Reading a Designed Interface: A Two-Helix Minibinder Against a YdcF Family Protein

The target in these notes is a YdcF family protein from a Gammaproteobacteria bacterium; the sequence used may be only one domain of it.

Target sequence: MAEFDAIVVLGAKLASDGSSTPALRRRARHGAALLNAGIAPVLILSGGQPVAGVSEAEAMFQIALGQSADPERILLESASRTTWENARLTAALLRKHGWRRVLLVSDAWHLPRAQIAFRAAGVDVQPSAPRAFEISTISHLRNVGRESLALPWYLMRVLTTRPPR

The binder is a 65-residue minibinder, and its starting sequence follows.

Starting binder sequence: SLSPPEKAIKIVLEFFRRNKKPIKELHEKIDNSDDGSTEFTADDIAFIYIAAALGLILYEAKKKL

Predicted starting complex, target first:
């Protein structure tokens, strides 16, 4: 029996010409490796924001195929534009299939906010992050700085949109 | 008269009601920042942390009811 029902990979921005970025490749390869290792029977690739006619999910699909992932085990969520929408739309897909044990893949600095979004959408997730040894110190600090603002905003969003008990 | 948690809820909800426009603008700015190109002003940063603190206050006050 697989440890999880599904692996969900969150996309990252595409380059301006629609080509993949290091973040997108890092995340997609990690998800594909987990699928190939039998951690879950299905891989969900989530991310819509098309650039040059290519969604993040479609770009990740090609990366996963390059890692020998079985395409029959891959589902795409290609309509989301934000981390909040990744969670909402993927949660709907997970509920449709009855998949409850979910491994969530993103970069380590993004996972706290992503977990908040998924739990707000009713999905309990376990985090998994690829190694990001090629990221410069400045880029790492910029990512952490951005998430230090986005995370409290997402927490506020959750804490203020629930009805009083 | 209102209990302390009821007063806190009223104050926080009034803040969010009075500030609907800047809250909507920050929702969009935060959601568009996922690509890493967005710049936040000092006023944006202050408002984000004030709103987050008030959200926590609201959450804690609701627990006491």

Every structure and every binding outcome below was computed from modelled complexes; none was measured.

The target's site was built mostly from helices. Its center was nonpolar and aromatic, with L149, A150, P152, W153, Y154, M156 and L159. Around this lay polar and charged residues: T82, T83, R113 and R157, with K13 and R162 on loops. The binder met it with two helices and the loop between them. From helix 1, F16 packed against M156 and T160, while I23, L26, H27 and I30 gathered around W153. D31 formed a salt bridge with R157 and a hydrogen bond to Y154. In the loop, D34 paired with R113, D35 lay against K13, and F40 covered L149. From helix 2, I45, F47, I48, Y49, A52, L56, L58 and Y59 continued the nonpolar contact, and the Y49 side chain hydrogen bonded to the backbone of S148.

Each mutant below was built on the working design, meaning the best design up to that point. Try to guess each outcome from the chemistry before reading on.

The first mutant carried K62R, near the end of helix 2. K62R was predicted to strengthen binding to the target. In the starting binder, K62 made only slight contact with the target's R162. In the mutant, the R62 side chain hydrogen bonded to the backbone of T160. Arginine is longer than lysine and has more ways to hydrogen bond, which probably helped it find this partner. R62 became part of the working design.

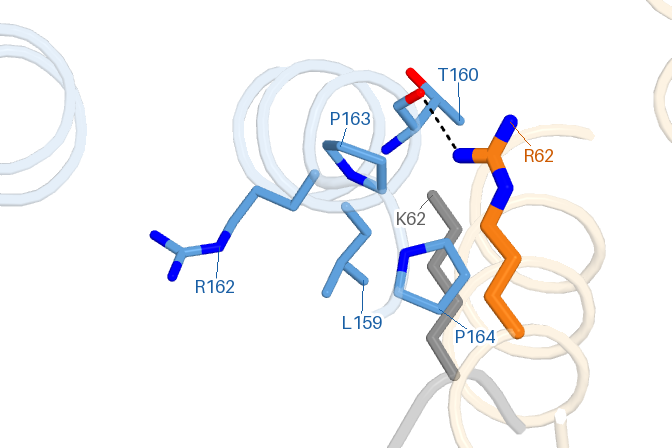
K62R, with the old side chain in gray, the new one in orange and target residues including T160 and R162 in blue. Only one of the repeated predictions is pictured each time, with dashes for its possible hydrogen bonds; the description keeps to bonds found in a majority of the models.

The second mutant carried D31E, on helix 1. Summary line: D31E and predicted binding to the target. Direction: downward. The loss was a plain one, yet the contacts did not show why. E31 kept the hydrogen bond to Y154 and the salt bridge with R157, and also packed against Y154. Glutamate has the same charge as aspartate on a longer side chain, so the extra length may have fitted less well here. The working design kept D31.

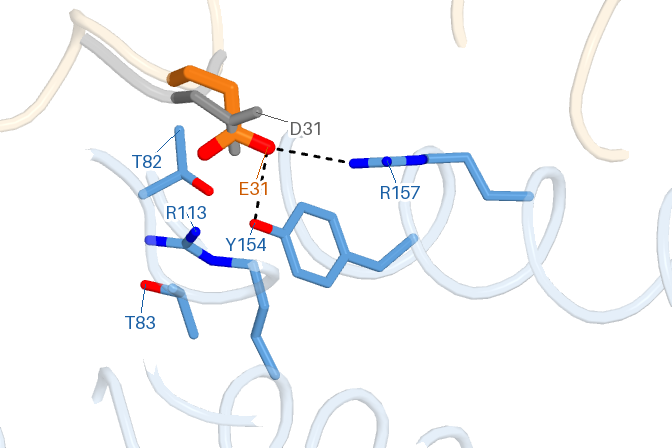
D31E, shown with target residues T82, T83, R113, Y154 and R157.

The third mutant, A51V/Y59F, changed two positions on helix 2. For this binder, A51V/Y59F was predicted to hinder binding, and by a large margin. A51 had sat lightly near W153 and M156, and Y59 had packed against L159. The model gave no reliable placement for the mutant, so its new contacts could not be read. One mutation added bulk and the other removed a hydroxyl, and the pair cannot be separated. Both were dropped.

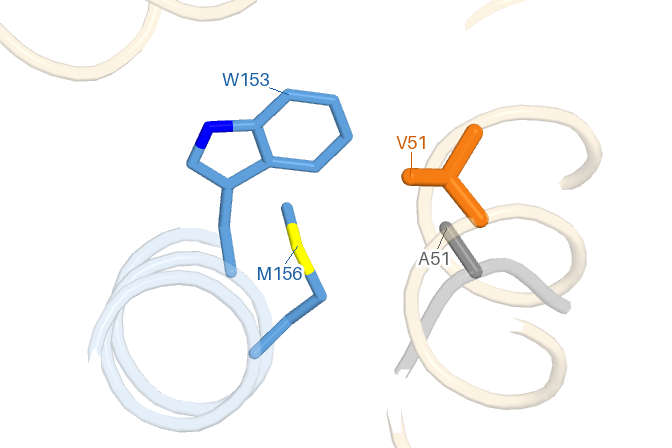
A51V, shown with target residues W153 and M156.

The fourth mutant was D35Y/A51L, one mutation in the loop and one on helix 2. The D35Y/A51L variant's predicted affinity for the target decreased greatly. D35 had lain against K13; Y35 instead contacted Q49 and E56, with a hydrogen bond to E56. L51 packed against W153. Elsewhere, F16 lost M156, D31 lost its hydrogen bond to Y154, and F47 lost W153. The new contacts seem to have come at the expense of established ones, though which mutation was responsible is unknown. The working design stayed as it was.

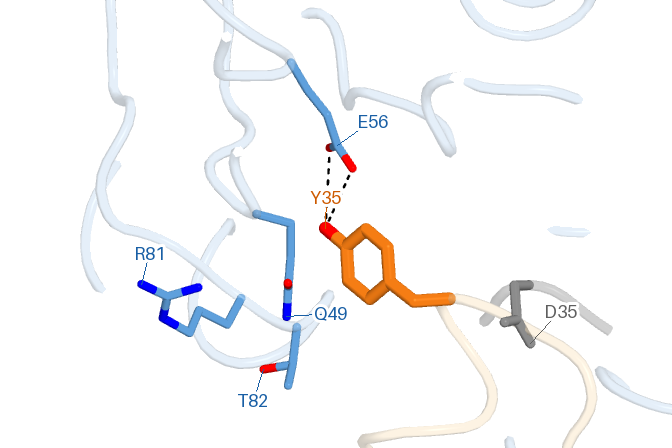
D35Y, with the old binder laid onto the new pose and target residues Q49, E56, R81 and T82 drawn.

The fifth mutant was L26M/D31N, both on helix 1. L26M/D31N was predicted to weaken binding to the target severely. L26 had packed against W153, and D31 had held R157 and Y154. No trustworthy pose came back for the mutant. Asparagine is close to aspartate in size but has no charge, so it could not have kept the salt bridge with R157. That is a likely contributor, but L26M may have mattered too. Neither mutation was kept.

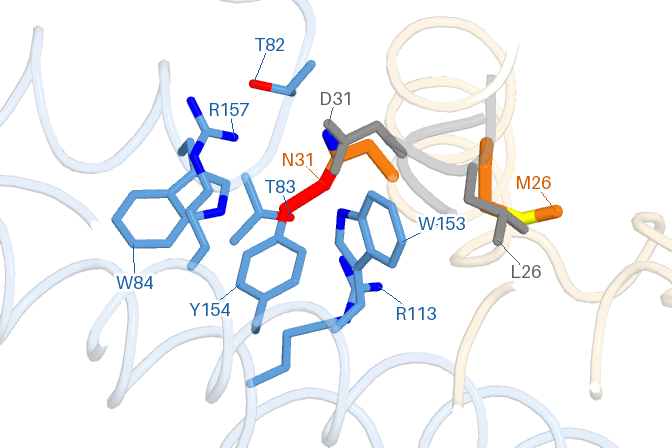
D31N and L26M, shown with target residues including W153, Y154 and R157.

The sixth mutant carried G55I, on helix 2. Summary line: G55I and predicted binding to the target. Direction: downward, and steeply. G55 had only grazed L159 and T160, and the mutant's own contacts were not modelled reliably. Glycine has no side chain, so isoleucine brought considerable bulk to a place already close to the target. Crowding is the likely explanation. G55 stayed.

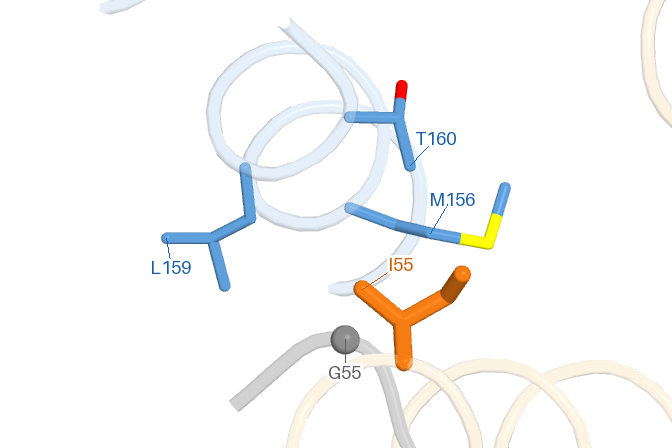
G55I, shown with target residues M156, L159 and T160.

The seventh mutant was I45V/R62L, both on helix 2. For this binder, I45V/R62L was predicted to hinder binding, again by a large margin. V45 still packed against L149, as I45 had. R62 had hydrogen bonded to the backbone of T160, whereas L62 packed against P164. I30 gained contact with Y154, but L56 lost L159. A leucine side chain cannot hydrogen bond, so that link had to go, although the pair leaves the blame shared. The working design kept I45 and R62.

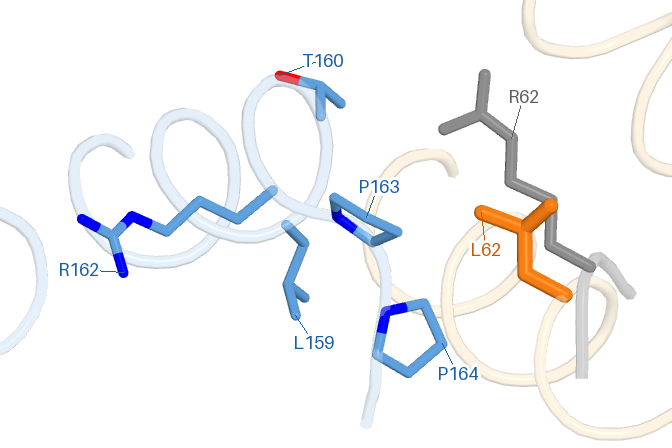
R62L, shown with target residues L159, T160, R162, P163 and P164.

The eighth mutant was L26K/D35R/I48L, spread over helix 1, the loop and helix 2. The L26K/D35R/I48L variant's predicted affinity for the target decreased greatly. L26 had packed against W153, D35 against K13, and I48 against L149, P152 and W153. The mutant's placement was too uncertain to read. R35 would have put a positive charge near the positive K13, and K26 a charge beside a nonpolar contact, so either could have hurt. No mutation here was tested alone, and none was carried forward.

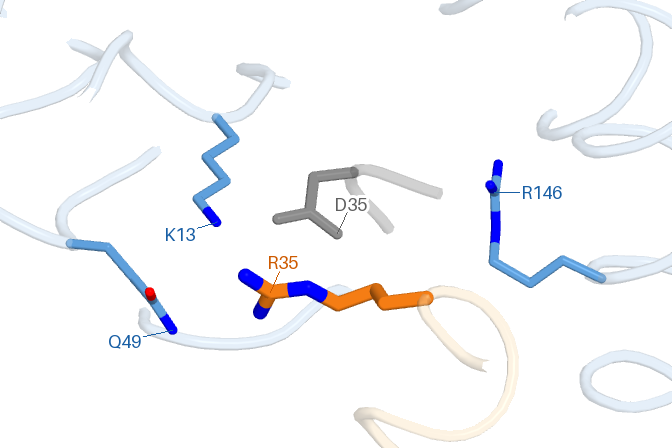
D35R, with the variant laid onto the earlier design's pose and target residues K13, Q49 and R146 drawn.

The ninth mutant was S37D/F40L/A52L, two loop mutations and one on helix 2. S37D/F40L/A52L was predicted to weaken binding to the target severely. S37 had made no steady contact, F40 had packed against L149, and A52 against P152. The model did not settle on a dependable pose. The larger L52 may have crowded P152, and L40 gave up an aromatic ring, but the contacts cannot divide the loss among the three. All were dropped.

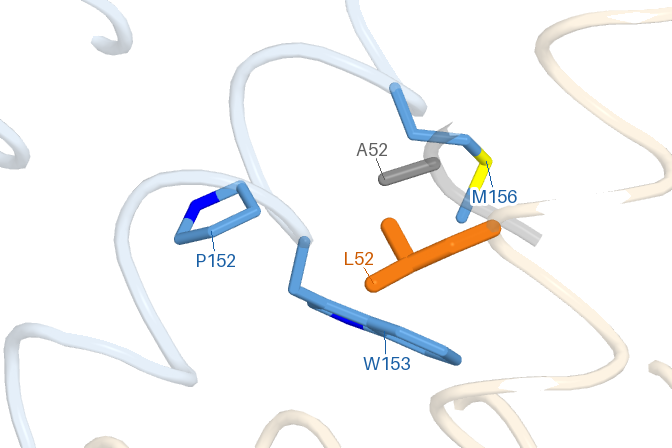
A52L, shown with target residues P152, W153 and M156.

The tenth mutant carried F16I, on helix 1. Summary line: F16I and predicted binding to the target. Direction: downward, by a large step. F16 had packed against M156 and T160; how I16 sat was not clear from the model. Isoleucine is nonpolar too, but it is smaller and lacks the flat ring, so it probably covered this patch less well. F16 stayed.

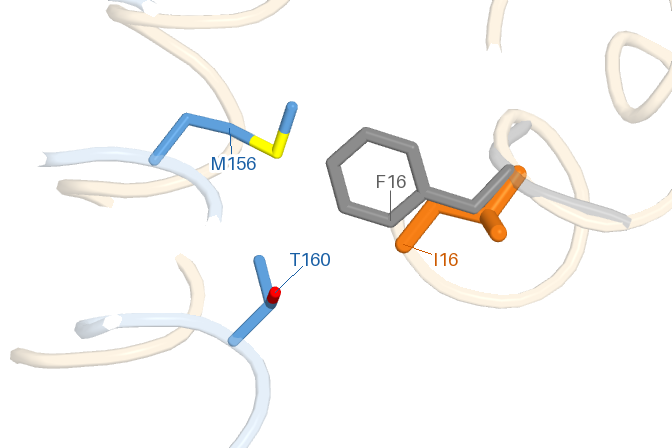
F16I, with the variant laid onto the earlier design's pose and target residues M156 and T160 drawn.

The eleventh mutant was I30V/D31E/S33I, at the end of helix 1 and the start of the loop. For this binder, I30V/D31E/S33I was predicted to help binding. V30 kept A150 and W153 and added Y154. E31 kept the salt bridge with R157 and the hydrogen bond to Y154, and packed against Y154 as well. I33 lay against R146, as S33 had. Meanwhile H27 lost its firm contacts with W153 and R157. D31E alone had been unfavorable, so the gain depended on its companions, though which one is unknown. All three mutations entered the working design.

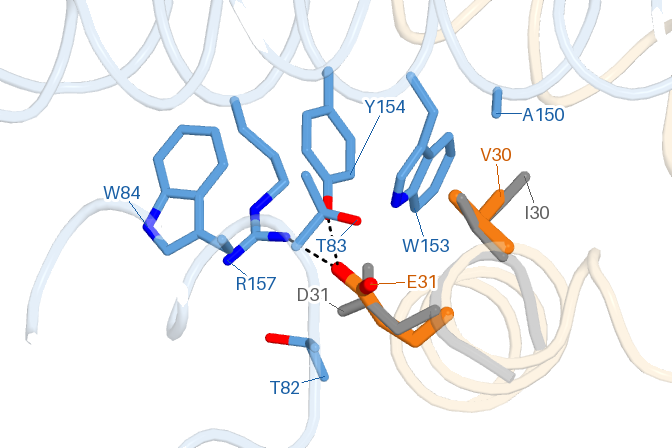
D31E and I30V, shown with target residues including A150, W153, Y154 and R157.

The twelfth mutant carried A52D, on helix 2. The A52D variant's predicted affinity for the target decreased greatly. A52 had packed against P152, and no dependable contacts could be read for D52. Aspartate placed a negative charge against a nonpolar surface, a likely reason for the loss. The working design kept A52.

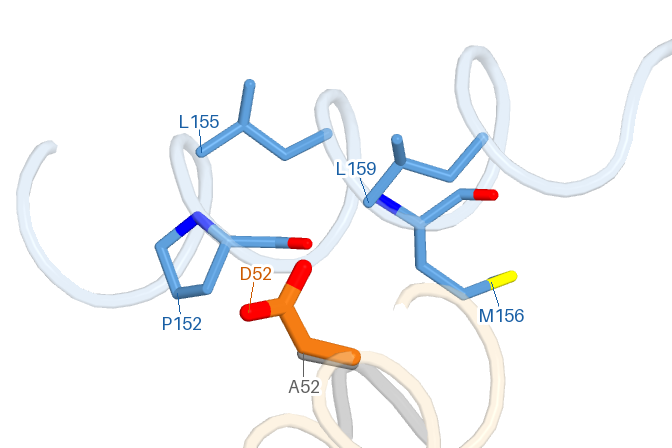
A52D, with the variant laid onto the earlier design's pose and target residues P152, L155, M156 and L159 drawn.

The thirteenth mutant was H27N/T38V, one mutation on helix 1 and one in the loop. H27N/T38V was predicted to strengthen binding to the target. H27 had by then only skimmed W153 and R157. N27 hydrogen bonded to both and packed against W153. T38 had touched R146 faintly, and V38 made no steady contact. The small polar side chain of asparagine seems to have suited the spot, so H27N is the more visible source of the gain, but the two were not tested apart. Both were carried forward.

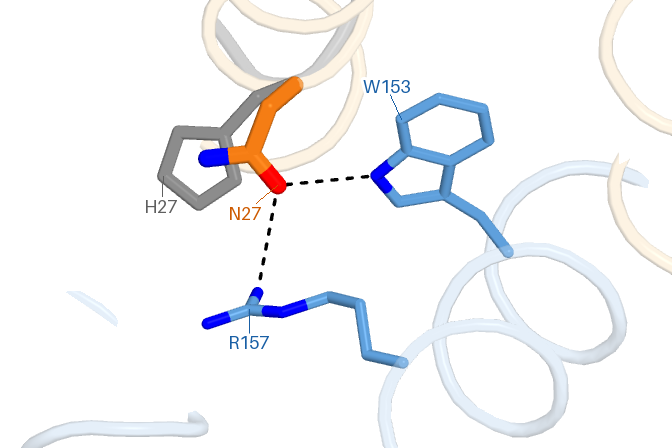
H27N, shown with target residues W153 and R157.

The fourteenth mutant was F40I/I45W/L58H, one mutation in the loop and two on helix 2. Summary line: F40I/I45W/L58H and predicted binding to the target. Direction: downward, and far. I40 and W45 still packed against L149, and H58 against T160, as their predecessors had. The one listed loss was elsewhere: R62 no longer hydrogen bonded to the backbone of T160. That alone hardly explains so large a drop. The working design was unchanged.

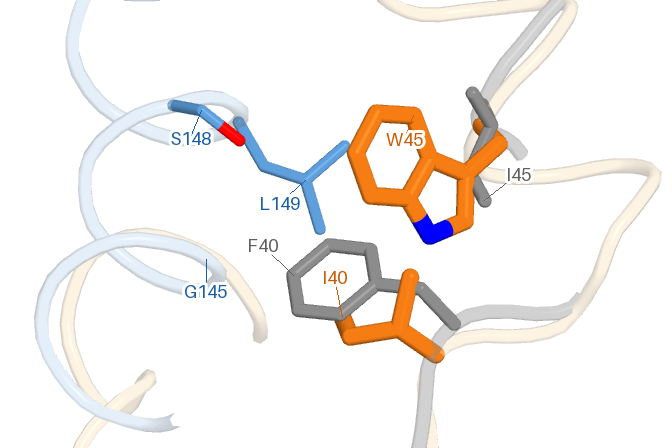
I45W and F40I, shown with target residues G145, S148 and L149.

The fifteenth mutant was I48Y/R62Y, both on helix 2. For this binder, I48Y/R62Y was predicted to hinder binding by a large margin. I48 had packed against P152 and W153. R62 had hydrogen bonded to the backbone of T160 and packed against R162, despite the like charges. The mutant's pose was not reliable enough to show what replaced these. Y48 was larger and more polar than isoleucine, which may have disturbed the nonpolar contact, but R62Y came with it. Neither was kept.

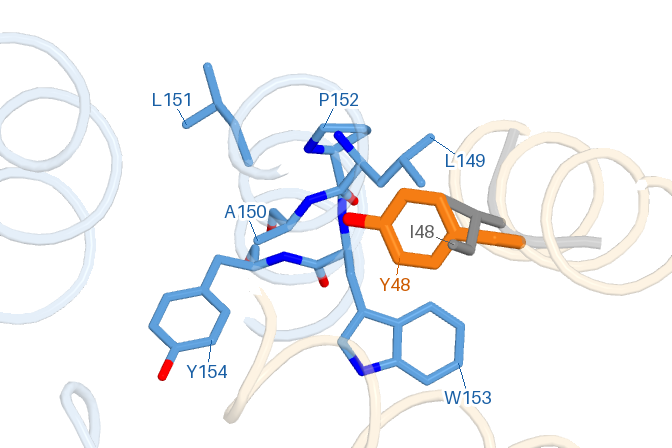
I48Y, with the variant laid onto the earlier design's pose and target residues including L149, P152 and W153 drawn.

The sixteenth mutant carried E31V, on helix 1. The E31V variant's predicted affinity for the target decreased greatly. E31 had held R157 by a salt bridge and Y154 by a hydrogen bond, besides packing against T82 and Y154. The model was unsure where V31 went, but valine has neither charge nor a hydrogen bonding group in its side chain, so it could not replace those links. Their loss is the likely reason. E31 stayed.

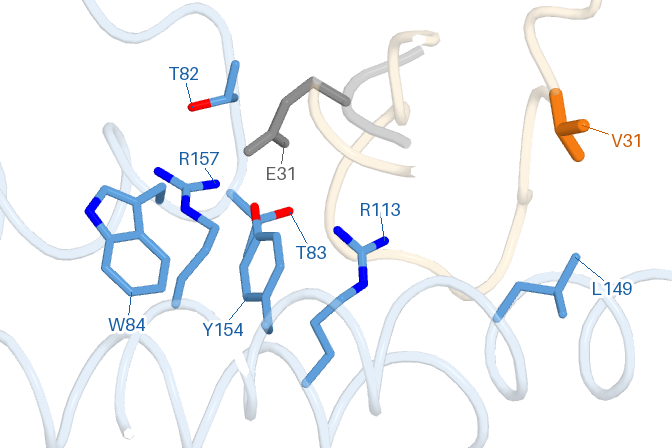
E31V, with the variant laid onto the earlier design's pose and target residues including T82, Y154 and R157 drawn.

The seventeenth mutant carried A51T, on helix 2. A51T was predicted to leave binding to the target essentially unchanged. T51 made the same slight contact with W153 and M156 as A51 had. L56 lost its packing against L159, with no clear effect on the outcome. Threonine is only modestly larger than alanine, and the position appears to have tolerated it. With no gain, the working design kept A51.

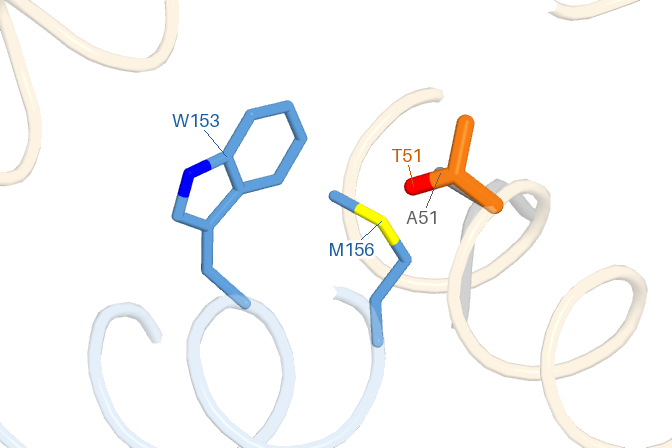
A51T, shown with target residues W153 and M156.

The eighteenth mutant was D35W/A52V, one mutation in the loop and one on helix 2. Summary line: D35W/A52V and predicted binding to the target. Direction: downward, again a large drop. D35 had formed a salt bridge with K13, and A52 had packed against P152. The mutant's contacts could not be read with confidence. Tryptophan has no charge to offer K13, and valine added bulk beside P152; either or both may have counted. Both were dropped.

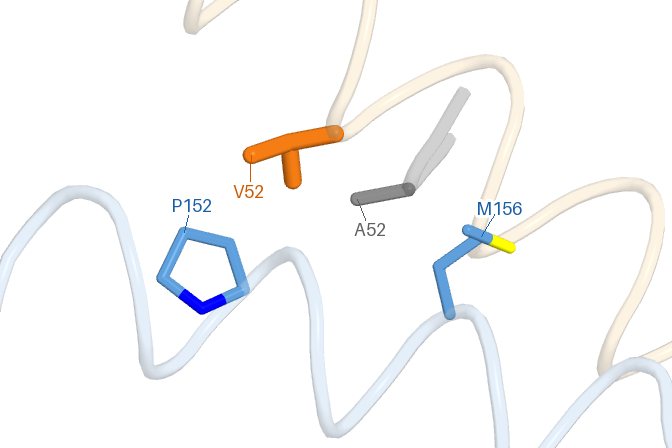
A52V, with the variant laid onto the earlier design's pose and target residues P152 and M156 drawn.

The best design was therefore the one reached with H27N/T38V. It differed from the start by H27N, I30V, D31E, S33I, T38V and K62R, and its predicted binding was far better than the starting binder's.

Final binder sequence: SLSPPEKAIKIVLEFFRRNKKPIKELNEKVENIDDGSVEFTADDIAFIYIAAALGLILYEARKKL

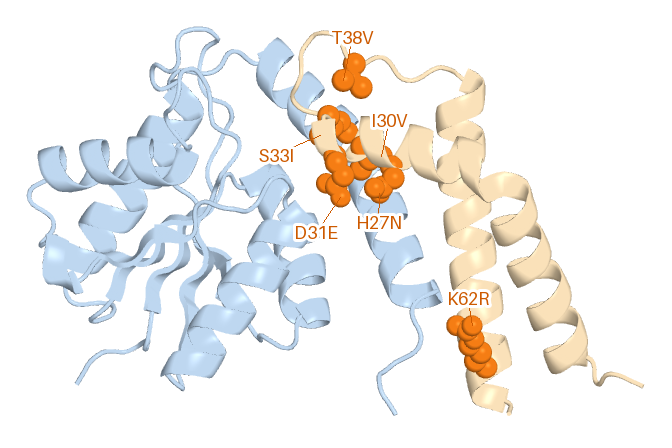
The whole final complex, with the target in pale blue, the binder in pale orange and the side chains that differ from the start as orange spheres.

What, then, did this target want from a binder? The predictions favored a nonpolar core with a few well-placed polar links. At position 16, they favored phenylalanine against M156 and T160; isoleucine alone was much worse. At position 31, they favored an acid facing R157 and Y154. Valine alone failed badly, and asparagine failed in company with L26M. Between the acids, aspartate did better when the swap was made alone, while glutamate belonged to the successful trio with V30 and I33.

On helix 2, small residues were favored where the binder ran close to the target. Isoleucine at 55 and aspartate at 52 were each strongly unfavorable alone. Leucine and valine at 52 appeared only in failed combinations, so the case against bulk there is weaker. Position 51 accepted alanine or threonine, while valine and leucine were seen only in failed pairs.

At position 62, arginine was favored over lysine, with its side chain reaching the backbone of T160; leucine and tyrosine failed alongside other mutations. Asparagine at 27 was favored for its links to W153 and R157, though it arrived with T38V. Aspartate at 35 suited the positive K13, and all three replacements there sat in failed groups.

Finally, L26, F40, I45, I48, L58 and Y59 are best left as they are for now. Every mutant that changed one of them was predicted to be much worse, but always with another mutation present, so this is caution and not proof. The things to avoid were charge against the nonpolar center, bulk at the close-packed small positions, and loss of the acid that faces R157.